Q: How does a small protein hold on to a site that combines an exposed strand edge, hydrophobic isoleucines and positively charged arginines? The target is 3-dehydroquinate dehydratase from Rhodanobacteraceae, and the design is a 66-residue minibinder.

Target sequence: MSIVIIQGPHAQQPHAASLAGGELHPNLQQLAAAAGRTLELFRCNGLCDFVACVRSMKRRSSEFMLLDPGELGPEATAHPEAGLSDALDDIATPYVEVHEDASTELGVPPGQHHAPVATVIINGDLGSSYRIGLGIALRRLRDDDLASRAA

Starting binder: MRRSLEEVAEEMVEALRDIGYDAEIVDGKEGEIKVINPNTGKPLYSKLTEDNYTVETEDFKIRLAQ

In silico complex, binder last:
Amino acid sequence: MSIVIIQGPHAQQPHAASLAGGELHPNLQQLAAAAGRTLELFRCNGLCDFVACVRSMKRRSSEFMLLDPGELGPEATAHPEAGLSDALDDIATPYVEVHEDASTELGVPPGQHHAPVATVIINGDLGSSYRIGLGIALRRLRDDDLASRAA
Amino acid sequence: MRRSLEEVAEEMVEALRDIGYDAEIVDGKEGEIKVINPNTGKPLYSKLTEDNYTVETEDFKIRLAQ
Repeated sequence: MSIVIIQGPHAQQPHAASLAGGELHPNLQQLAAAAGRTLELFRCNGLCDFVACVRSMKRRSSEFMLLDPGELGPEATAHPEAGLSDALDDIATPYVEVHEDASTELGVPPGQHHAPVATVIINGDLGSSYRIGLGIALRRLRDDDLASRAA
Repeated sequence: MRRSLEEVAEEMVEALRDIGYDAEIVDGKEGEIKVINPNTGKPLYSKLTEDNYTVETEDFKIRLAQ
């Protein structure tokens, strides 16, 4: 049972990306492990890679995604033909957006699609955005588990 | 999966407390929370009137969906 982190590039804070990046910060792994989940990280260098990664969630049994678009946020807004909004509409996996500031926030285009479960922006502190976003995801999964068993 | 306003307010309070804000649900007001800005000491009230529940200051923004 896993939560997937999909991470775009961060020019200003490469060490923050490493903190949540390819060697996930031990605190995040510990939070997930306490809830019986593992974290899988996918680092993307470009918008096409990011979209392809989101689409790959159809083939995975991941329960939740954390999206950290980084520098790809404004690029996705400027290039809707890359298909990120369509990709998010096509998957059933719930997700949370995490950001270091509002400039990378993904827009919600008009029309029908799944909105993010949450958007978390702790200015200048991407690590806290991850921690809070992960906490929201884990709480939602716990509540869903309890609702299923109570039925 | 749609959450109640009360469930979303509880999630928001938990998130705000996690970043160090003093937050609580307003008694008797569905979907309303009170939060104390630690930088100013002033209360801020927020409530959900749509599918989103947002608390925003100059230091952060957290939006939760029902």

A: Such a site offers backbone hydrogen bonds, nonpolar packing and salt bridges. In the starting design, the binder's last strand pairs with the target from V117 to N123, while its first helix lies against target I132, R139 and R140. Every structure and outcome here is a computed view of the interface, not a laboratory measurement.

Q: With that design as the baseline, what does M1N+Y53L do?

A: Neither binder M1, in a loop, nor Y53, in a strand, keeps a contact with the target. The variant is a better predicted binder and becomes the baseline. The new side chains make no lasting contact either. Elsewhere, binder E11 meets target I136, D18 meets I132 and R63 gains a hydrogen bond to T119, while salt bridges to target R139 and R140 and a hydrogen bond to R140 disappear. The effect may be indirect, and neither mutation can be credited alone.

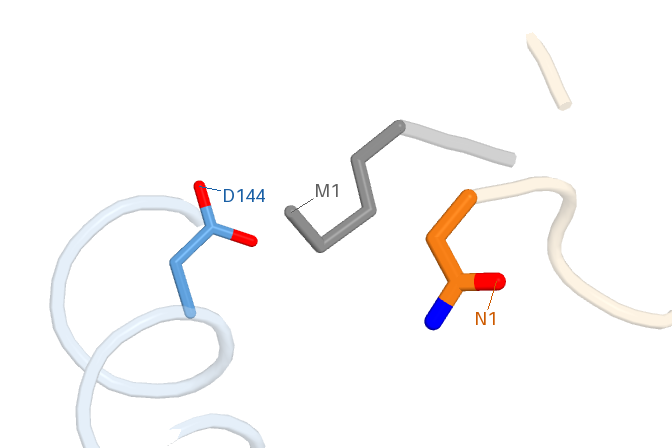
M1N is shown near target D144, with the old side chain gray, the new one orange and target residues blue. Dashes in these pictures mark polar contacts in a single prediction; some don't hold up in repeat predictions, and the text doesn't count them.

Q: What about E11L, in the binder's first helix?

A: E11 rests against target I136 and forms a salt bridge with R139. Leucine is predicted to weaken binding, so E11 stays. L11 touches R139 but cannot pair with its charge. Binder E14 and D18 pick up salt bridges, yet these apparently do not replace an acid at position 11.

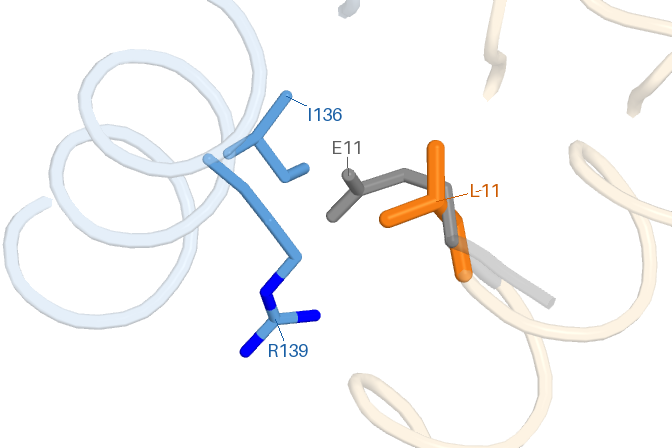
E11L is shown with target I136 and R139.

Q: How does E58D+Q66P fare?

A: Both are binder loop positions: E58 has a backbone hydrogen bond to target N123, and Q66 has no regular partner. The pair is predicted to be harmless, and without a gain the baseline stays as it is. D58 keeps the bond, which probably depends little on side-chain length, and P66 remains unengaged.

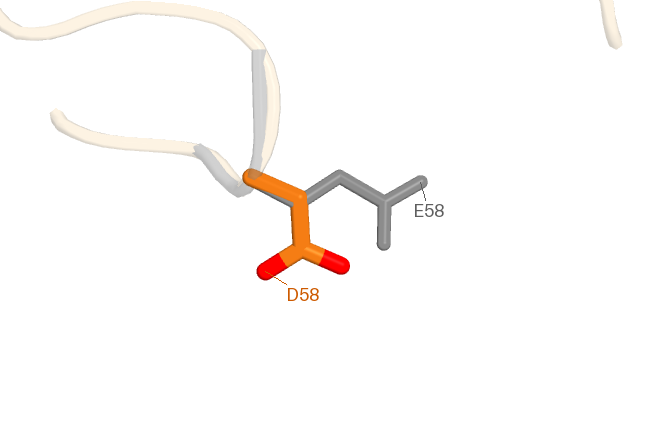
E58D is shown with no target residue near enough to draw.

Q: And A15I+L44I?

A: Binder A15, in the helix, only grazes target I132, I136 and R139, while strand residue L44 lies outside the interface. Predicted binding is about the same, and neither mutation is kept. I15 settles against I136 as binder E11 loses that contact, and salt bridges form nearby. This looks like an exchange of contacts with little net benefit.

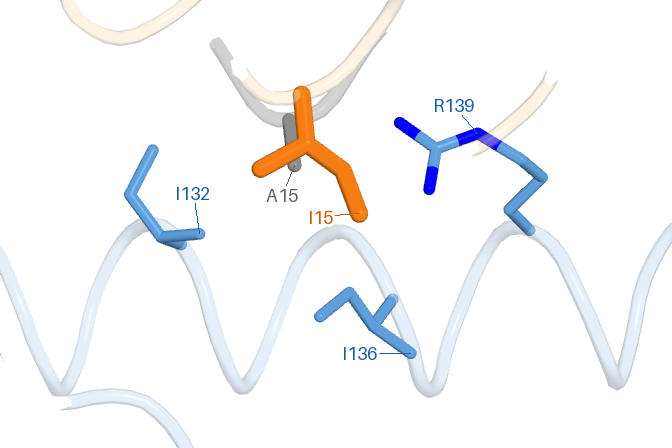
A15I is shown with target I132, I136 and R139.

Q: What happens with E11Q+A15W?

A: E11 has its contacts with target I136 and R139, and A15 its light touch on the same helix. The calculation disfavors the variant, which is set aside. W15 reaches target I132, G135 and I136, but Q11 hardly meets R139. Losing the charge is a likely cost, as with E11L, though the bulk of tryptophan may also contribute.

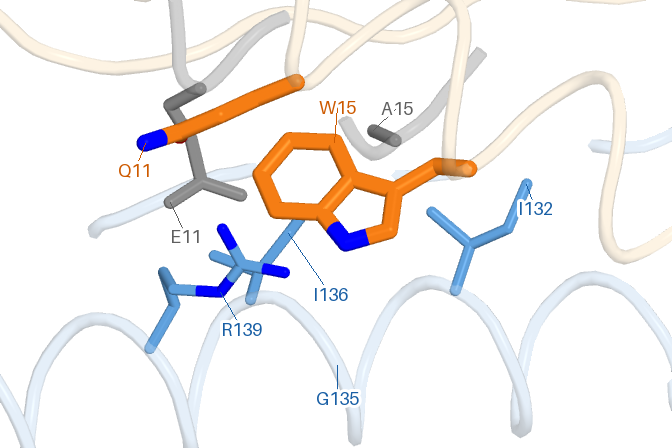
A15W and E11Q are shown with target I132, G135, I136 and R139.

Q: In the pairing strand, what does K61N+I62S do?

A: Binder K61 forms a salt bridge with target E105 and meets I121 through both packing and a backbone hydrogen bond. I62 brushes target T119, V120 and I132. This variant is a far poorer predicted binder and is dropped. It cannot be placed reliably on the target, so there are no new contacts to read. Serine may suit that largely nonpolar spot badly, but the pair does not separate the two mutations.

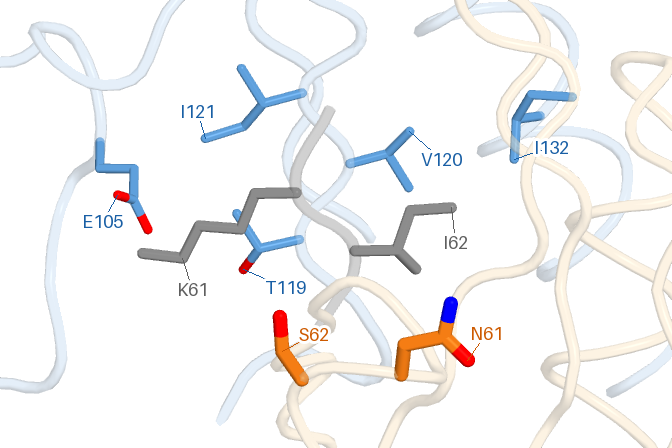
K61N and I62S are laid onto the earlier design's pose, beside target E105, T119, V120, I121 and I132.

Q: What about I62T+R63L?

A: Alongside the light contacts of I62, binder R63 pairs with the charge of target E105 and holds T119 through packing and hydrogen bonds. The variant is predicted to bind much more weakly and is also dropped. Again no dependable arrangement emerges. Both this pair and the previous one put a smaller, polar residue at 62, which suggests a shared cause, although losing R63 could matter too.

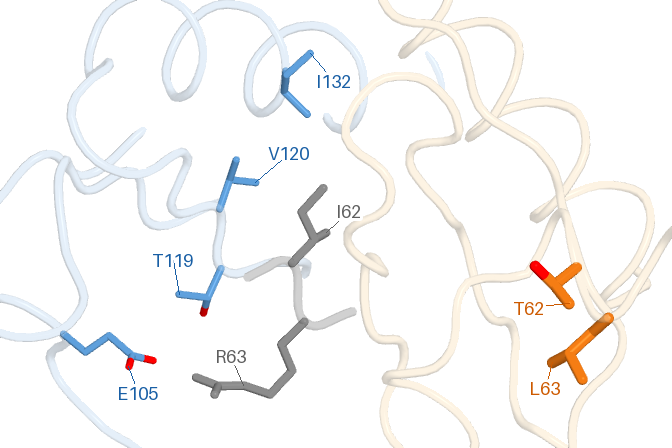
R63L and I62T are laid onto the earlier design's pose, beside target E105, T119, V120 and I132.

Q: And I62A alone?

A: This changes only the side chain that skims target T119, V120 and I132. It is predicted to be very harmful, so I62 stays. The modelled complex is again uncertain, now from a single mutation that adds no polar group. Isoleucine probably supplies nonpolar bulk and a preference for strand geometry that hold this segment in place. Its faint target contacts alone would not explain so large an effect.

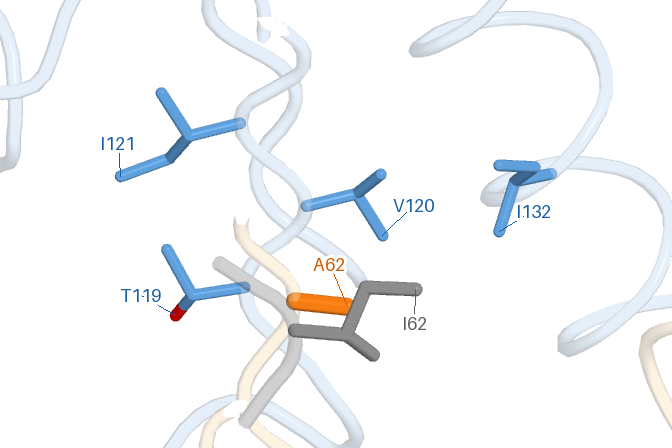
I62A is shown with target T119, V120, I121 and I132.

Q: How does E14L+L48Y compare?

A: Binder E14, in the helix, lies against target R139, and strand residue L48 has no persistent target contact. The pair is predicted to strengthen binding, and both mutations join the baseline. L14 still lies against R139, while Y48 stays out of the interface. Binder I62 now meets target I122, D18 moves its salt bridge from R139 to R131, and I19 loses I132. Leucine may suit the hydrocarbon stem of arginine, but its share cannot be separated from that of Y48.

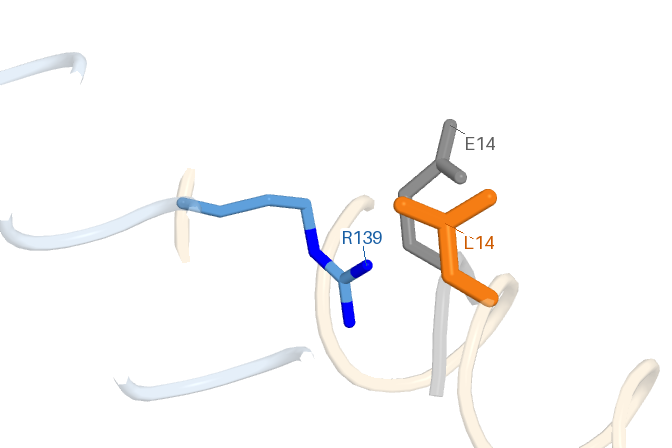
E14L is shown with target R139.

Q: What does E6S+K61I do?

A: Helix residue E6 has no target partner, whereas K61 engages target E105 and I121. The calculation finds little difference, and the baseline stands. S6 remains unengaged, and I61 gives up the salt bridge but keeps the packing and backbone bond with I121. That bridge seems dispensable, though a new one between binder R3 and target D143 may compensate.

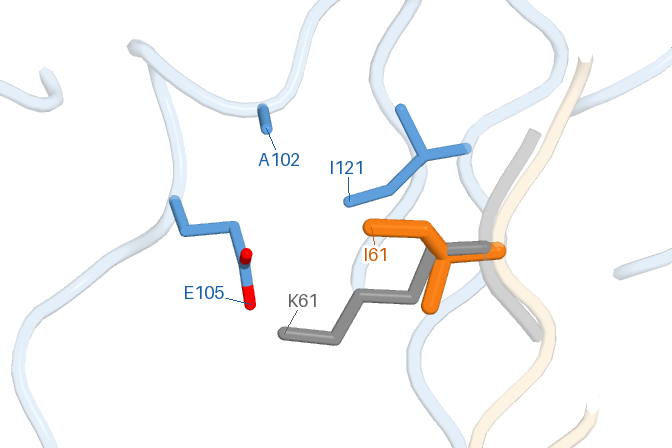
K61I is shown with target A102, E105 and I121.

Q: What if two acids are lengthened, in D18E+D59E?

A: Binder D18 touches target R131 and I132, with a salt bridge to the arginine, and loop residue D59 pairs its backbone with target N123. Predicted binding is essentially unchanged, so neither is adopted. E18 retains the bridge and the I132 contact, adding a backbone hydrogen bond to R131, and E59 retains its pairing. Both sites appear to have room for a longer acid.

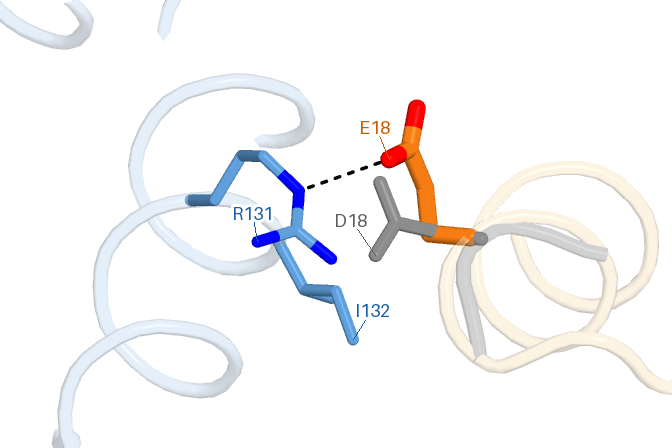
D18E is shown with target R131 and I132.

Q: And D59P+F60H?

A: D59 has that backbone bond, and binder F60 sits against target I122. The variant is neither favored nor disfavored by the calculation and is not carried forward. Proline, which lacks a backbone NH, loses the bond but touches target N123. H60 keeps the I122 contact and hydrogen-bonds to the N123 backbone, perhaps making up the loss. Binder E11 also switches from target R139 to R140.

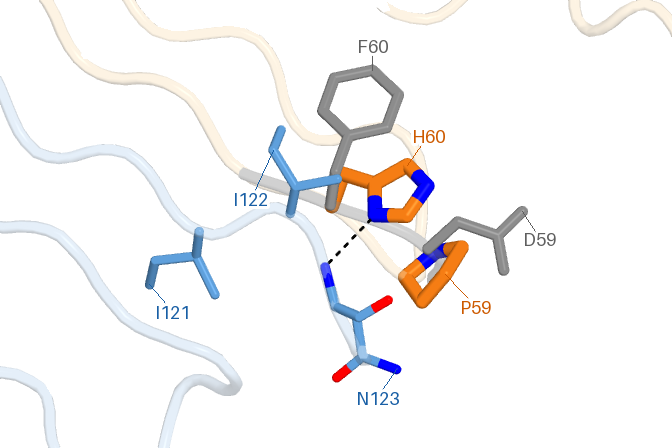
F60H and D59P are shown with target I121, I122 and N123.

Q: What about exchanging the basic residues, K61R+R63K?

A: Both form salt bridges with target E105, with K61 lying against I121 and R63 against T119. The exchange is predicted to be harmless, leaving the baseline in place. R61 still reaches E105, while K63 keeps only its backbone bond. Backbone pairing survives at both positions and probably matters more than the side-chain contacts that are lost.

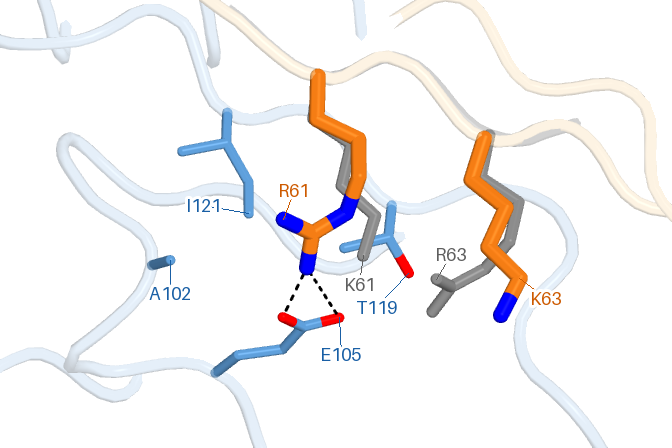
K61R and R63K are shown with target A102, E105, T119 and I121.

Q: How does D59H+K61H fare?

A: D59 bonds to the backbone of target N123, and K61 to that of I121 while also bridging to E105. The variant is predicted to bind about as tightly as the baseline, which is retained. Both histidines preserve the backbone bonds, and the salt bridge from 61 goes. Main-chain pairing again seems to be the chief role of position 61.

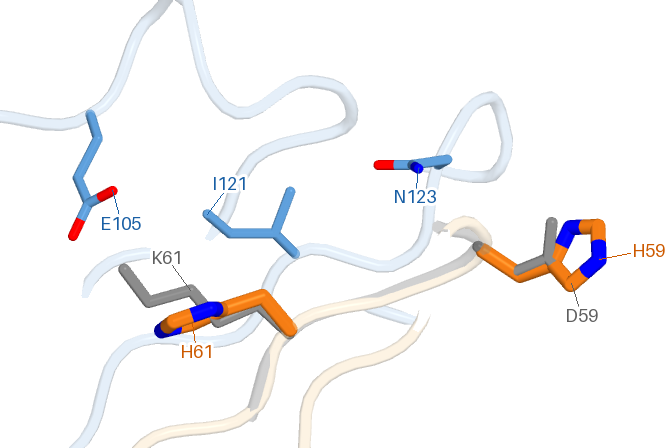
K61H and D59H are shown with target E105, I121 and N123.

Q: What does R3Y do?

A: Binder R3, in a loop, lies against target R140, bringing two positive charges together. Tyrosine makes no appreciable difference to predicted binding and is not kept. Y3 maintains the contact without the charge, suggesting that the repulsion costs little here.

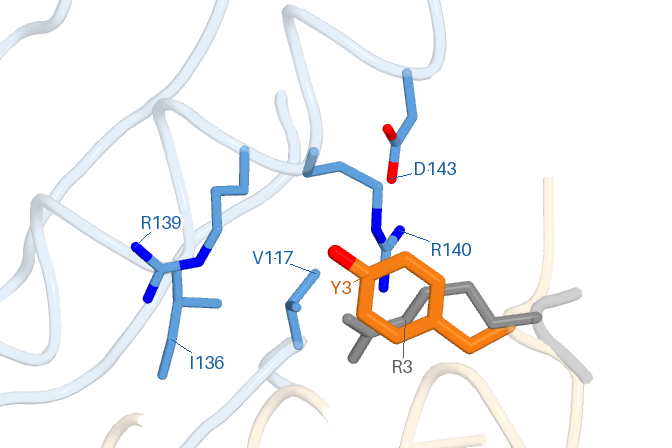
R3Y is shown with target V117, I136, R139, R140 and D143.

Q: And R3K+K61G?

A: R3 sits by target R140, and the K61 side chain reaches target E105 and I121. The calculation rates the pair level with the baseline, which stays. K3 touches R140 and forms a salt bridge with target D143, while G61 keeps just the backbone bond to I121. A side chain at 61 seems optional, although gains elsewhere could mask a cost.

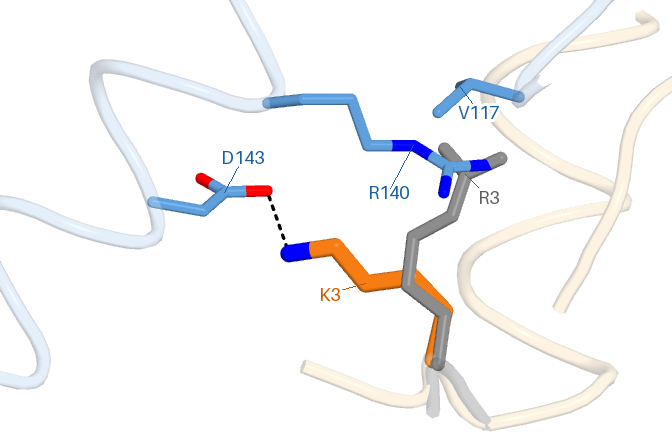
R3K is shown with target V117, R140 and D143.

Q: What happens with P43E+F60Y?

A: Binder P43, in another strand, makes no sustained target contact, and F60 rests on target I122. This is a poorer predicted binder, so both mutations are left behind. Y60 still meets I122 and E43 finds no partner, but binder E11 loses its hold on target R139. That loss, the added hydroxyl or an effect of replacing proline on the fold could be responsible, and the contacts do not settle which.

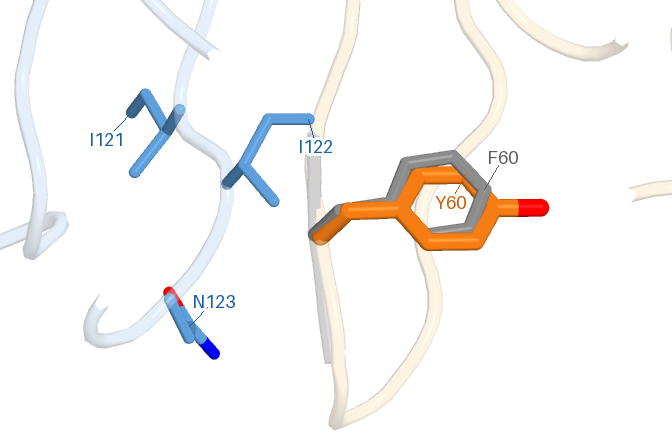
F60Y is shown with target I121, I122 and N123.

Q: What about E32K?

A: E32 is in the binder's second strand and has no stable contact with the target. The charge reversal is predicted to be helpful and enters the baseline. K32 makes no lasting target contact either, and the only interface change is that binder E11 loses its packing against target R139. The contacts do not explain the gain, which may arise within the binder.

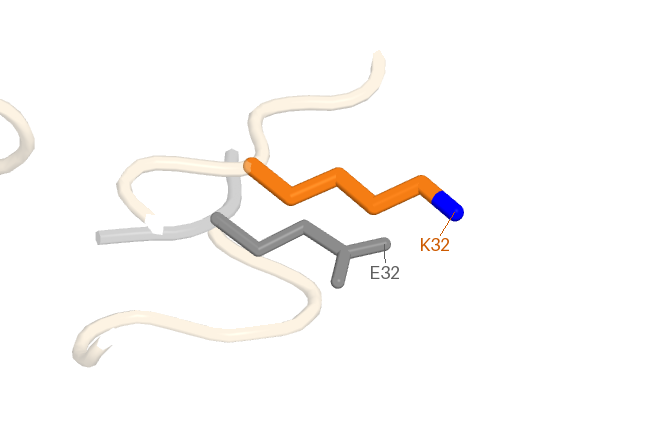
E32K is shown with no target residue close enough to draw.

Q: Which design ranks highest overall?

A: It is the one carrying M1N+E14L+E32K+L48Y+Y53L, a far better predicted binder than the start, with a confidently modelled interface.

Final binder: NRRSLEEVAEEMVLALRDIGYDAEIVDGKEGKIKVINPNTGKPLYSKYTEDNLTVETEDFKIRLAQ

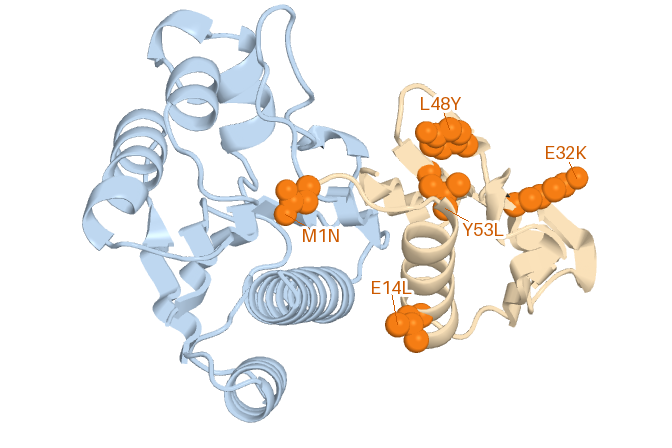
The whole final complex is shown with the target pale blue, the binder pale orange and side chains that differ from the start as orange spheres.

Q: So what does this target want from a binder?

A: The predictions favor a strand whose backbone pairs with the target's edge: binder 59 with N123, 61 with I121, 63 with T119 and 65 with V117. Side chains at 59 and 61 can vary widely, and 63 accepts arginine or lysine. Between them, isoleucine is strongly favored at 62, flanked by F60 against target I122 and L64 against target I136. Histidine is tolerated at 60 alongside P59, while tyrosine remains doubtful.

On the binder's helix, the predictions favor glutamate at 11 to pair with target R139 or R140. Either acid serves at 18 opposite target R131, and the best design places L14 against R139 and I19 against I122. Positions outside the interface also count, with lysine favored over glutamate at 32. The changes the predictions argue against most clearly are removing the charge at 11 and, above all, putting a small or polar residue at 62.